# Designing a minibinder against a nitrile hydratase beta subunit domain

The target was a bacterial protein containing a nitrile hydratase beta subunit domain, and the sequence used may cover only one domain of it.

Target sequence: MADVSPAKYKSGDKVRVGTGNPPGHCRTPSYVRGKKGTVVKLYGAFLNPESLGHGGSGLPKQPMYQVEFEQREVWEQYNGPVRDKVVVDLFQHWLEFA

The site combined an exposed beta strand with neighbouring loops and helices, and the binder was a 79-residue miniprotein.

Starting binder: GINSQTTRLSPSYAKRVAAKPKEILSAARKEVSEKDYKKIERAYKSIVKAAKKGRTAPIKMKTDLMDIFMGIIHKVLNQ

Modelled complex:
């Protein structure tokens, strides 16, 4: 219990992916960086990749969410259908309320 | 792994991706190593299979390679 950060988001929440490059091994996919999405669900809690990247234990585990993005939000020049979407798994510490 | 990302394409997007095999795979061959190209080729084939079934297409690969693959797909489809 102490080794897991508490979940902060729930299905339907609007979030934005952080644009900063946090110290260490940041694995925020570049195509969603800074973009707004909608939380689909809490996927689980996993070892923190920044901690593991610095030789740490990965604890506390961080919540990870499935976040849905419209393709037109992801790409500044998008001429495809508005219904096209992508869902990306994102750690809680990469997200903020939008 | 810690560098891997899972991305899921909606069924409609997957169908559009599946319709452009030569364009996507030739661009990938030009932009990445042979080892990474084989990973993209496998992911592309999986996208085609999902698209035929009208299903969400899951892709898993290292984040840097995922960025390249998603960029290629966008460039090809946005022509």
């Amino acid at each position: 219990m102490a080794d897991v950060s508490p979940a902060k988001y729930k299905s339907g929440d609007k979030v934005r992916v952080g644009t900063g490059n946090p110290p260490g091994h940041c694995r925020t996919p570049s195509y969603v960086r800074g973009k707004k999405g909608t939380v689909v669900k809490l996927y689980g809690a996993f070892l923190n990749p920044e901690s593991l990247g610095h030789g740490g234990s990965g604890l506390p585990k961080q919540p990870m969410y499935q976040v849905e993005f419209e393709q037109r939000e992801v790409w500044e020049q998008y001429n495809g259908p508005v219904r096209d979407k992508v869902v990306v798994d994102l750690f809680q510490h990469w997200l903020e309320f939008a | 792994g810690i560098n891997s990302q899972t991305t899921r394409l909606s069924p409609s997007y997957a169908k559009r991706v599946a319709a452009k095999p030569k364009e996507i795979l030739s661009a990938a061959r030009k932009e990445v190593s042979e080892k990474d190209y084989k990973k993209i080729e496998r992911a592309y084939k999986s996208i085609v299979k999902a698209a035929k079934k009208g299903r969400t297409a899951p892709i898993k690969m290292k984040t840097d390679l995922m960025d390249i693959f998603m960029g290629i797909i966008h460039k090809v489809l946005n022509q």

Nothing was measured at the bench: all structures and outcomes here were computed predictions.

In the starting model, the binder's short strand and the following loop paired with target K85 through D89, while binder R8 formed a salt bridge with target D89. The binder's first helix lay against target D84, and its fourth ran past target S30, Y31 and the loop from W75 to N79. Each candidate was built on, and compared with, the best design so far, called the baseline. Replacements always refer to the binder.

## Candidate 1: M70W and N78H

Given M70W and N78H, the model expected diminished binding. In the fourth helix, tryptophan kept methionine's contacts with target Y31 and W75, adding a hydrogen bond to Y31 and contact with V86. Histidine rested against target Y78 but lost asparagine's hydrogen bonds to target Q77 and N79. Binder S10 also lost its bonds to target K85, so the added bulk may have cost more than it supplied.

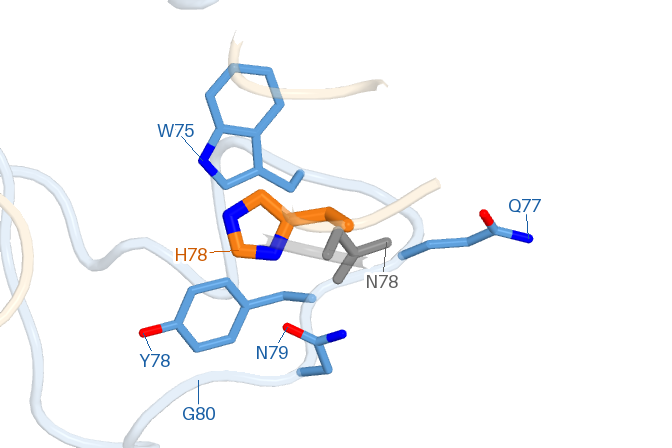
N78H near target Q77, Y78 and N79, with the old side chain gray, the new one orange and target residues blue. Here and below, any dashes link polar atoms that lie close in one sampled model; the text follows the consensus of the predictions, so the two can differ.

## Candidate 2: D67Y

D67Y seemed, in the prediction, to hurt binding. The fourth-helix aspartate had hydrogen-bonded to both the backbone and side chain of target S30. Tyrosine lay against target S30 and Y31 without those bonds, suggesting that a ring was a poor substitute for a compact hydrogen-bond acceptor.

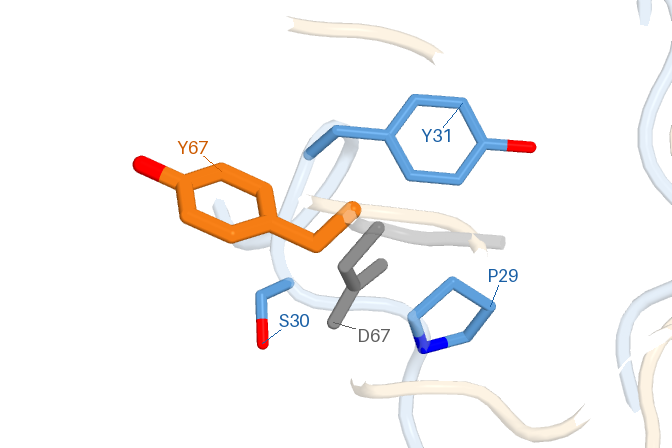
D67Y beside target P29, S30 and Y31.

## Candidate 3: N3Y and R8L

Once the binder took on N3Y and R8L, its predicted engagement was impaired. In the opening loop, tyrosine traded a hydrogen bond to target R27 for contacts with target C26, P49, F91 and W94. On the strand, leucine kept the backbone bond to target V87 but could not form the salt bridge to target D89. The new hydrophobic contacts apparently did not repay the polar losses.

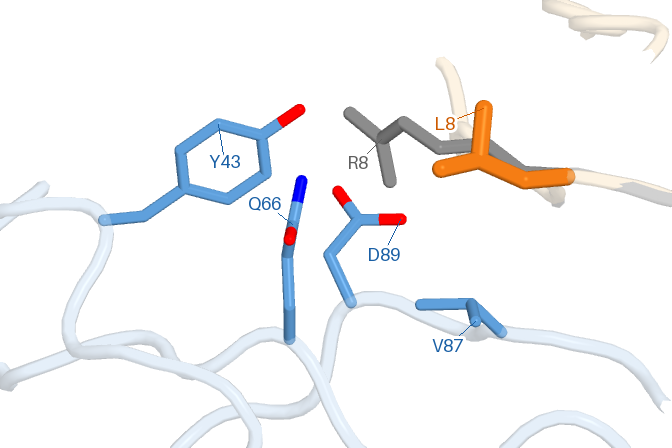
R8L among target Y43, Q66, V87 and D89.

## Candidate 4: Y13F

Put simply, Y13F left the binder predicted to stick about as before, and the baseline stayed. The first-helix ring still touched target Q71 and D84 and now reached V86, while the residue's backbone bonded to D84. Binder T6 and N78 each lost a backbone hydrogen bond. The tyrosine hydroxyl appeared dispensable in this setting.

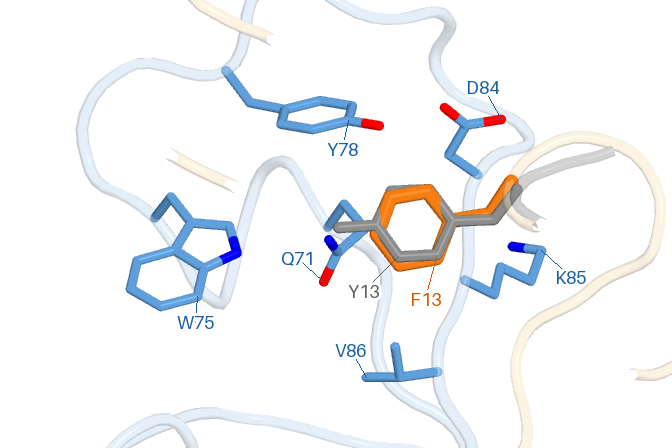
Y13F with target Q71, D84 and V86 nearby.

## Candidate 5: N3D

Introducing N3D kept the computed affinity about level, and it was not adopted. The loop asparagine had touched target H25 and hydrogen-bonded to target R27, whereas aspartate formed a salt bridge with R27. One polar interaction seemingly stood in for another.

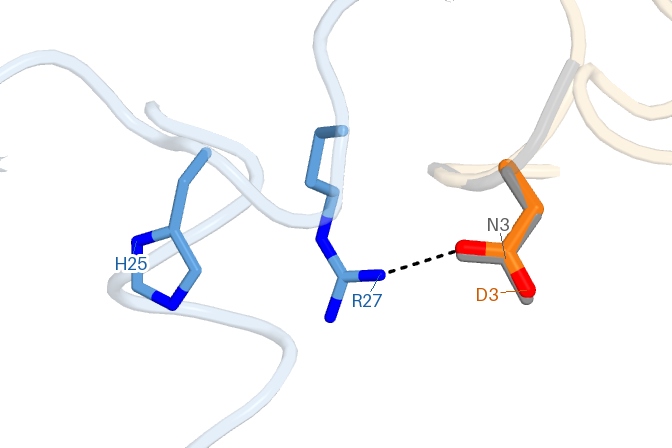
N3D next to target H25 and R27.

## Candidate 6: T6I and R8E

With T6I and R8E, the model expected greatly diminished binding. It could not place the binder reliably, so no new contacts could be read. Both original residues had paired with the target strand. Glutamate in place of arginine may have repelled target D89, although its effect could not be separated from that of T6I.

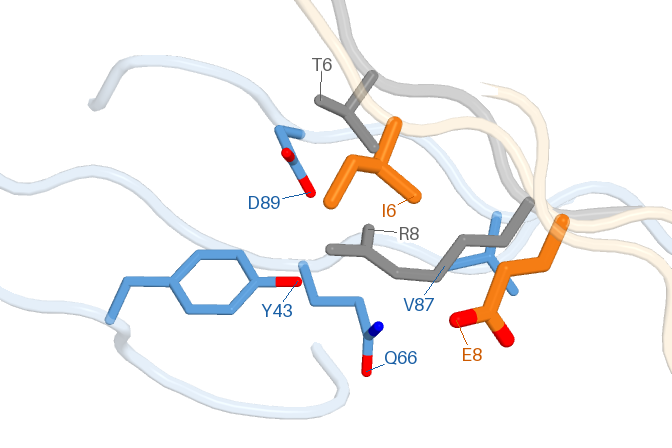
R8E and T6I with target Y43, Q66, V87 and D89.

## Candidate 7: I2S and R8E

The pair I2S and R8E appeared to hurt predicted binding badly. Serine gave up the loop isoleucine's contact with target L52 and only grazed target R27. Glutamate retained the backbone bond to target V87 but lost the contacts with target Q66 and D89. Charge reversal was again a plausible cause, here alongside a lost hydrophobic contact.

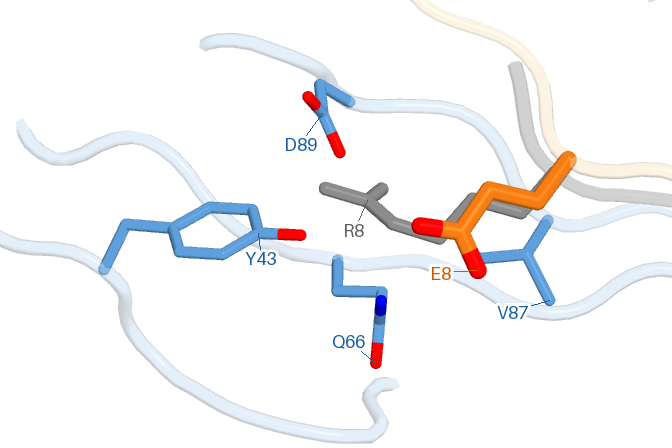
R8E near target Q66, V87 and D89.

## Candidate 8: R8L and N78F

When the binder carried R8L and N78F, its modelled engagement was severely impaired. Leucine again touched target V87 without a salt bridge to target D89. Phenylalanine met target Y78 and N79 but made none of asparagine's hydrogen bonds. Removing polar links from two separate parts of the interface may explain the size of the drop.

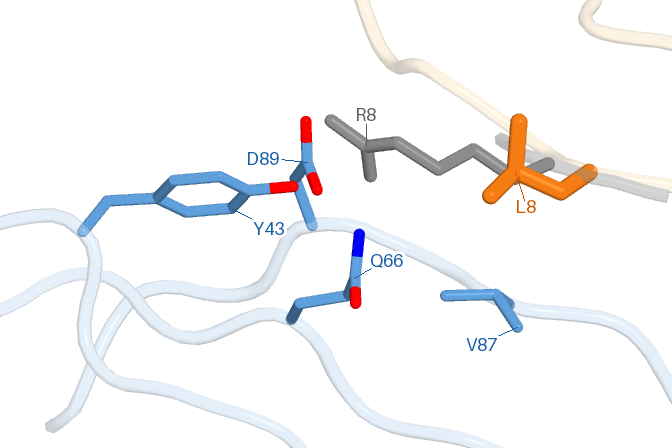
R8L alongside target Y43, Q66, V87 and D89.

## Candidate 9: G1S

In short, the binder with G1S was expected to hold on much as before. Neither glycine nor serine at the amino terminus made a lasting contact with the target, and the baseline was retained.

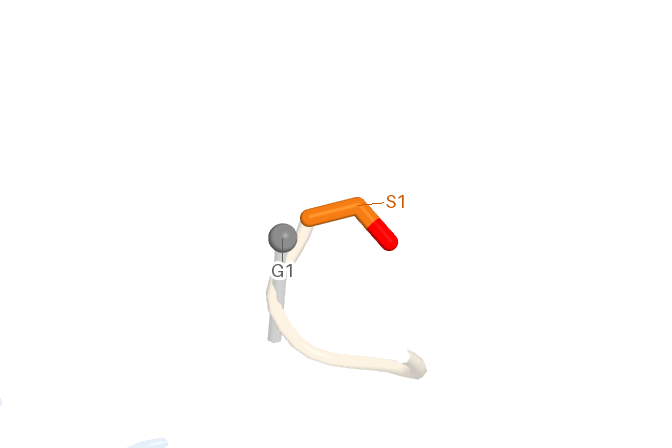
G1S, with no target residue close enough to draw.

## Candidate 10: Y13Q and L77Y

Introducing Y13Q and L77Y sharply lowered the predicted affinity. Glutamine hydrogen-bonded to target Q71 but lost the ring's packing against Q71 and D84, and binder S10 let go of target K85. In the fourth helix, L77 had only brushed target N79, and tyrosine found no steady partner. The missing ring at position 13 seemed the likelier cause, though it was not isolated.

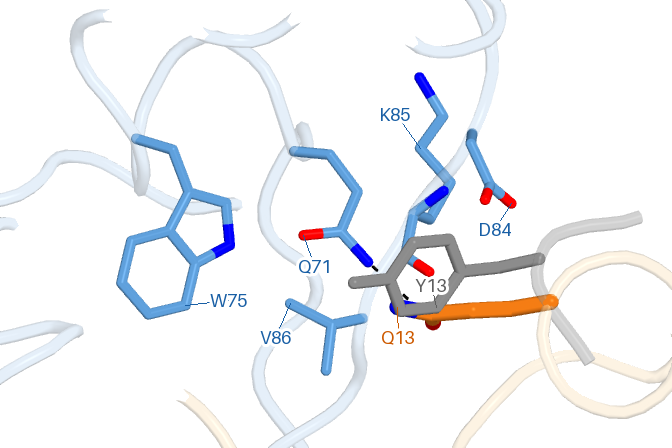
Y13Q near target Q71, D84 and K85.

## Candidate 11: Y13F and R16M

Given Y13F and R16M, the model anticipated much weaker binding. Phenylalanine lay against target Q71 and Y78. Methionine, a helical turn away, touched target G80 and P81 but lacked arginine's salt bridge to target D84 and hydrogen bond to target Y78. Since Y13F alone had been neutral, the result pointed to R16M, at least in this combination.

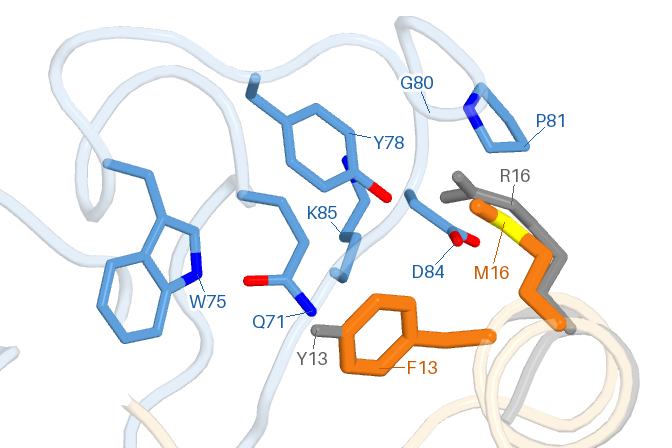
R16M and Y13F among target Q71, Y78, G80, P81 and D84.

## Candidate 12: M70R and H74Y

M70R with H74Y seemed very damaging to computed binding, and no trustworthy arrangement of the complex emerged. In the baseline, these fourth-helix residues together covered target Y31, W75 and Y78. Burying a charge there, or fitting in a larger ring, could have been costly.

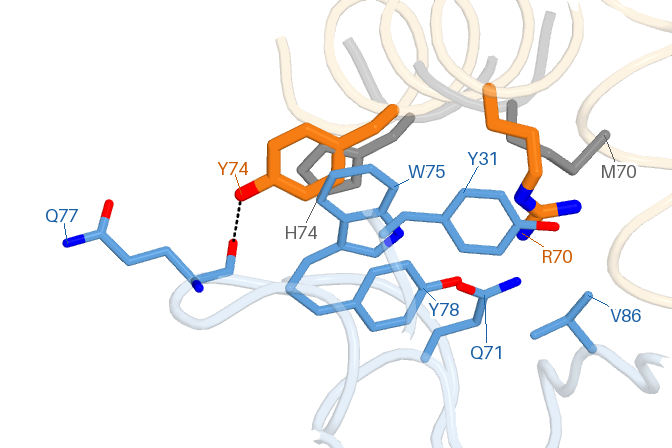
H74Y and M70R with target Y31, W75, Q77 and Y78.

## Candidate 13: R8Y and N78W

Once the binder took on R8Y and N78W, its predicted engagement was heavily impaired. Tyrosine hydrogen-bonded to target Y43 and D89, and tryptophan spread over target Y78, N79 and G80. However, the salt bridge to target D89, asparagine's hydrogen bonds and binder S10's hold on target K85 all disappeared. The new contacts were apparently no match for the old ones.

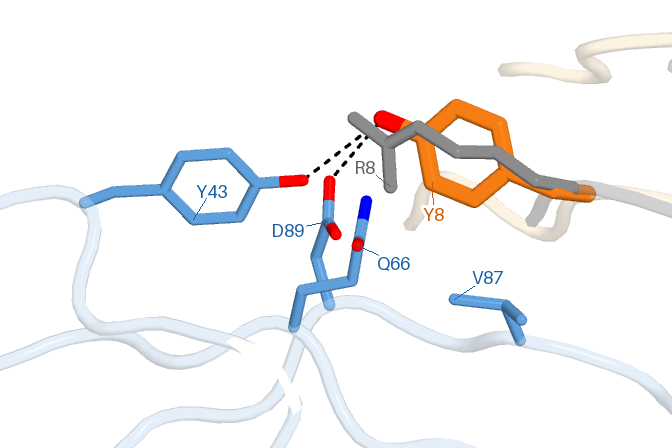
R8Y beside target Y43, Q66, V87 and D89.

## Candidate 14: I2E and Y13F

Put simply, I2E and Y13F made the modelled binder stick less tightly. Phenylalanine made the same contacts as it had alone. Glutamate exchanged isoleucine's packing against target L52 for a backbone hydrogen bond to target R27, and binder H74 and N78 lost some contacts with the target loop. This suggested a preference for a hydrophobic residue at binder position 2.

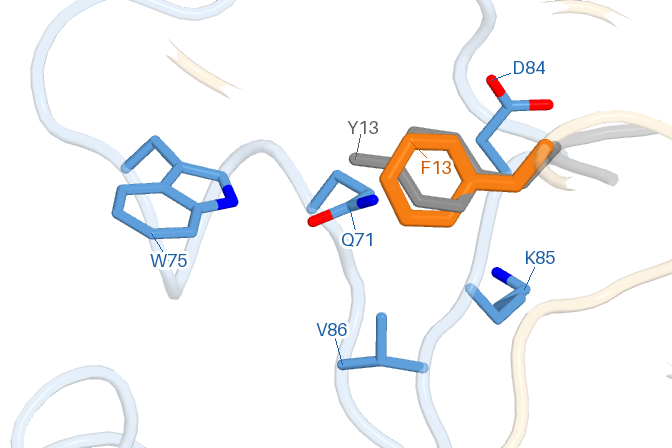
Y13F alongside target Q71, W75, D84 and V86.

## Candidate 15: D67L and H74L

Introducing D67L and H74L greatly lowered the expected affinity and left the binder's placement uncertain. Aspartate had hydrogen-bonded to target S30, and histidine to the backbone of target Q77. Leucine side chains can do neither, which may have loosened the fourth helix from the target.

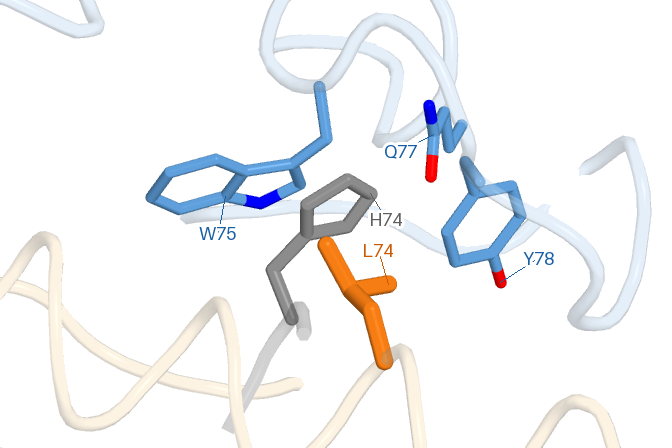
H74L near target W75, Q77 and Y78.

## Candidate 16: Y44V

Given Y44V, the model expected improved binding, and this candidate became the baseline. Position 44 lay in the binder's third helix, where neither tyrosine nor valine touched the target consistently. The contacts therefore did not explain the gain, although an effect on the binder's own fold was possible.

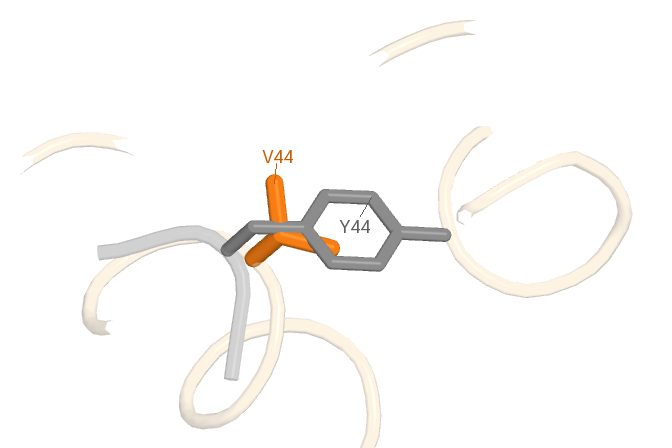
Y44V, with no target residue within drawing distance.

## Candidate 17: S4M and T7N

S4M and T7N, added on top of Y44V, seemed to help predicted binding greatly, and both entered the baseline. Strand position 4 had no steady target contact before or after. Asparagine kept threonine's hydrogen bond to target Y31 and touched target V86, a contact seen at the start but absent from the Y44V baseline.

Further along, binder S12 gained a hydrogen bond to the backbone of target R83, and binder Y13 gained bonds to target Q71 and D84, while binder R16 and N78 each lost a contact. The first helix may have settled more favorably, but neither replacement could be credited alone.

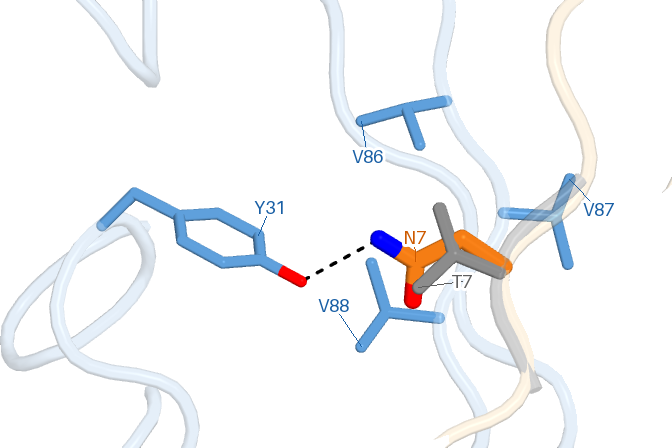
T7N beside target Y31, V86, V87 and V88.

## Candidate 18: Y13K

When the binder took on Y13K, its predicted engagement was severely impaired, and the replacement was discarded. Tyrosine had both packed against and hydrogen-bonded to target Q71 and D84. With lysine, the model found no reliable bound arrangement. A flexible, charged chain probably could not replace the ring, even near an acidic partner.

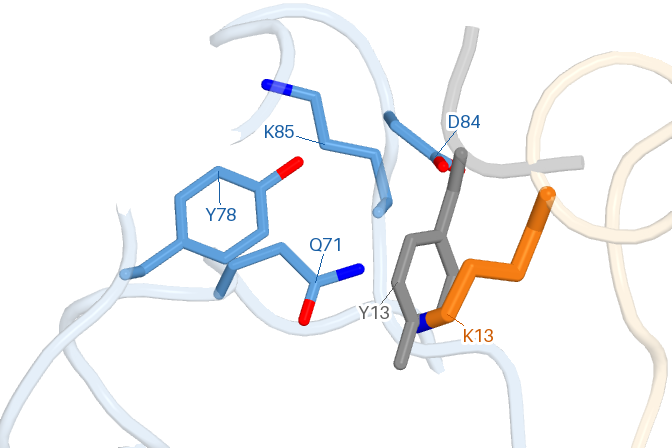
Y13K with target Q71, Y78, D84 and K85.

## The final design: S4M, T7N and Y44V

Candidate 17 was the best overall, with a confidently modelled interface and far better predicted binding than the starting design.

Final binder: GINMQTNRLSPSYAKRVAAKPKEILSAARKEVSEKDYKKIERAVKSIVKAAKKGRTAPIKMKTDLMDIFMGIIHKVLNQ

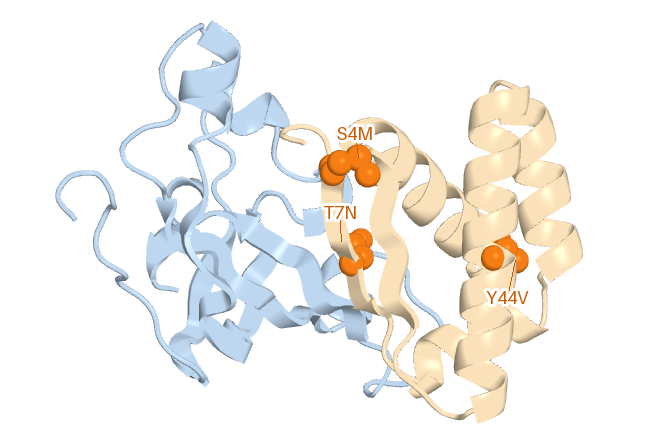
The whole final complex, with the target pale blue, the binder pale orange and the side chains changed by S4M, T7N and Y44V as orange spheres.

## What this target wants from a binder

The predictions favored backbone pairing of binder T6, R8 and S10 with target D89, V87 and K85. They also favored arginines at binder positions 8 and 16, facing target D89 and D84. Binder position 13 suited an aromatic ring, with tyrosine and phenylalanine about equal where compared. Position 2 appeared to prefer a hydrophobic side chain against target L52, while position 3 accepted asparagine or aspartate beside target R27.

Along the binder's fourth helix, the favored pattern was a small acceptor at 67 for target S30, methionine at 70 and histidine at 74 against the target's aromatic rings, and asparagine at 78 for the loop backbone. The best design added M4 and N7 as a pair, plus V44 away from the interface.

The predictions disfavored removing or reversing the arginine charges, losing the ring at position 13, and trading hydrogen-bonding side chains for bulky or greasy ones. Much of that evidence came from paired replacements, so it supported the overall pattern more firmly than any single position's requirement.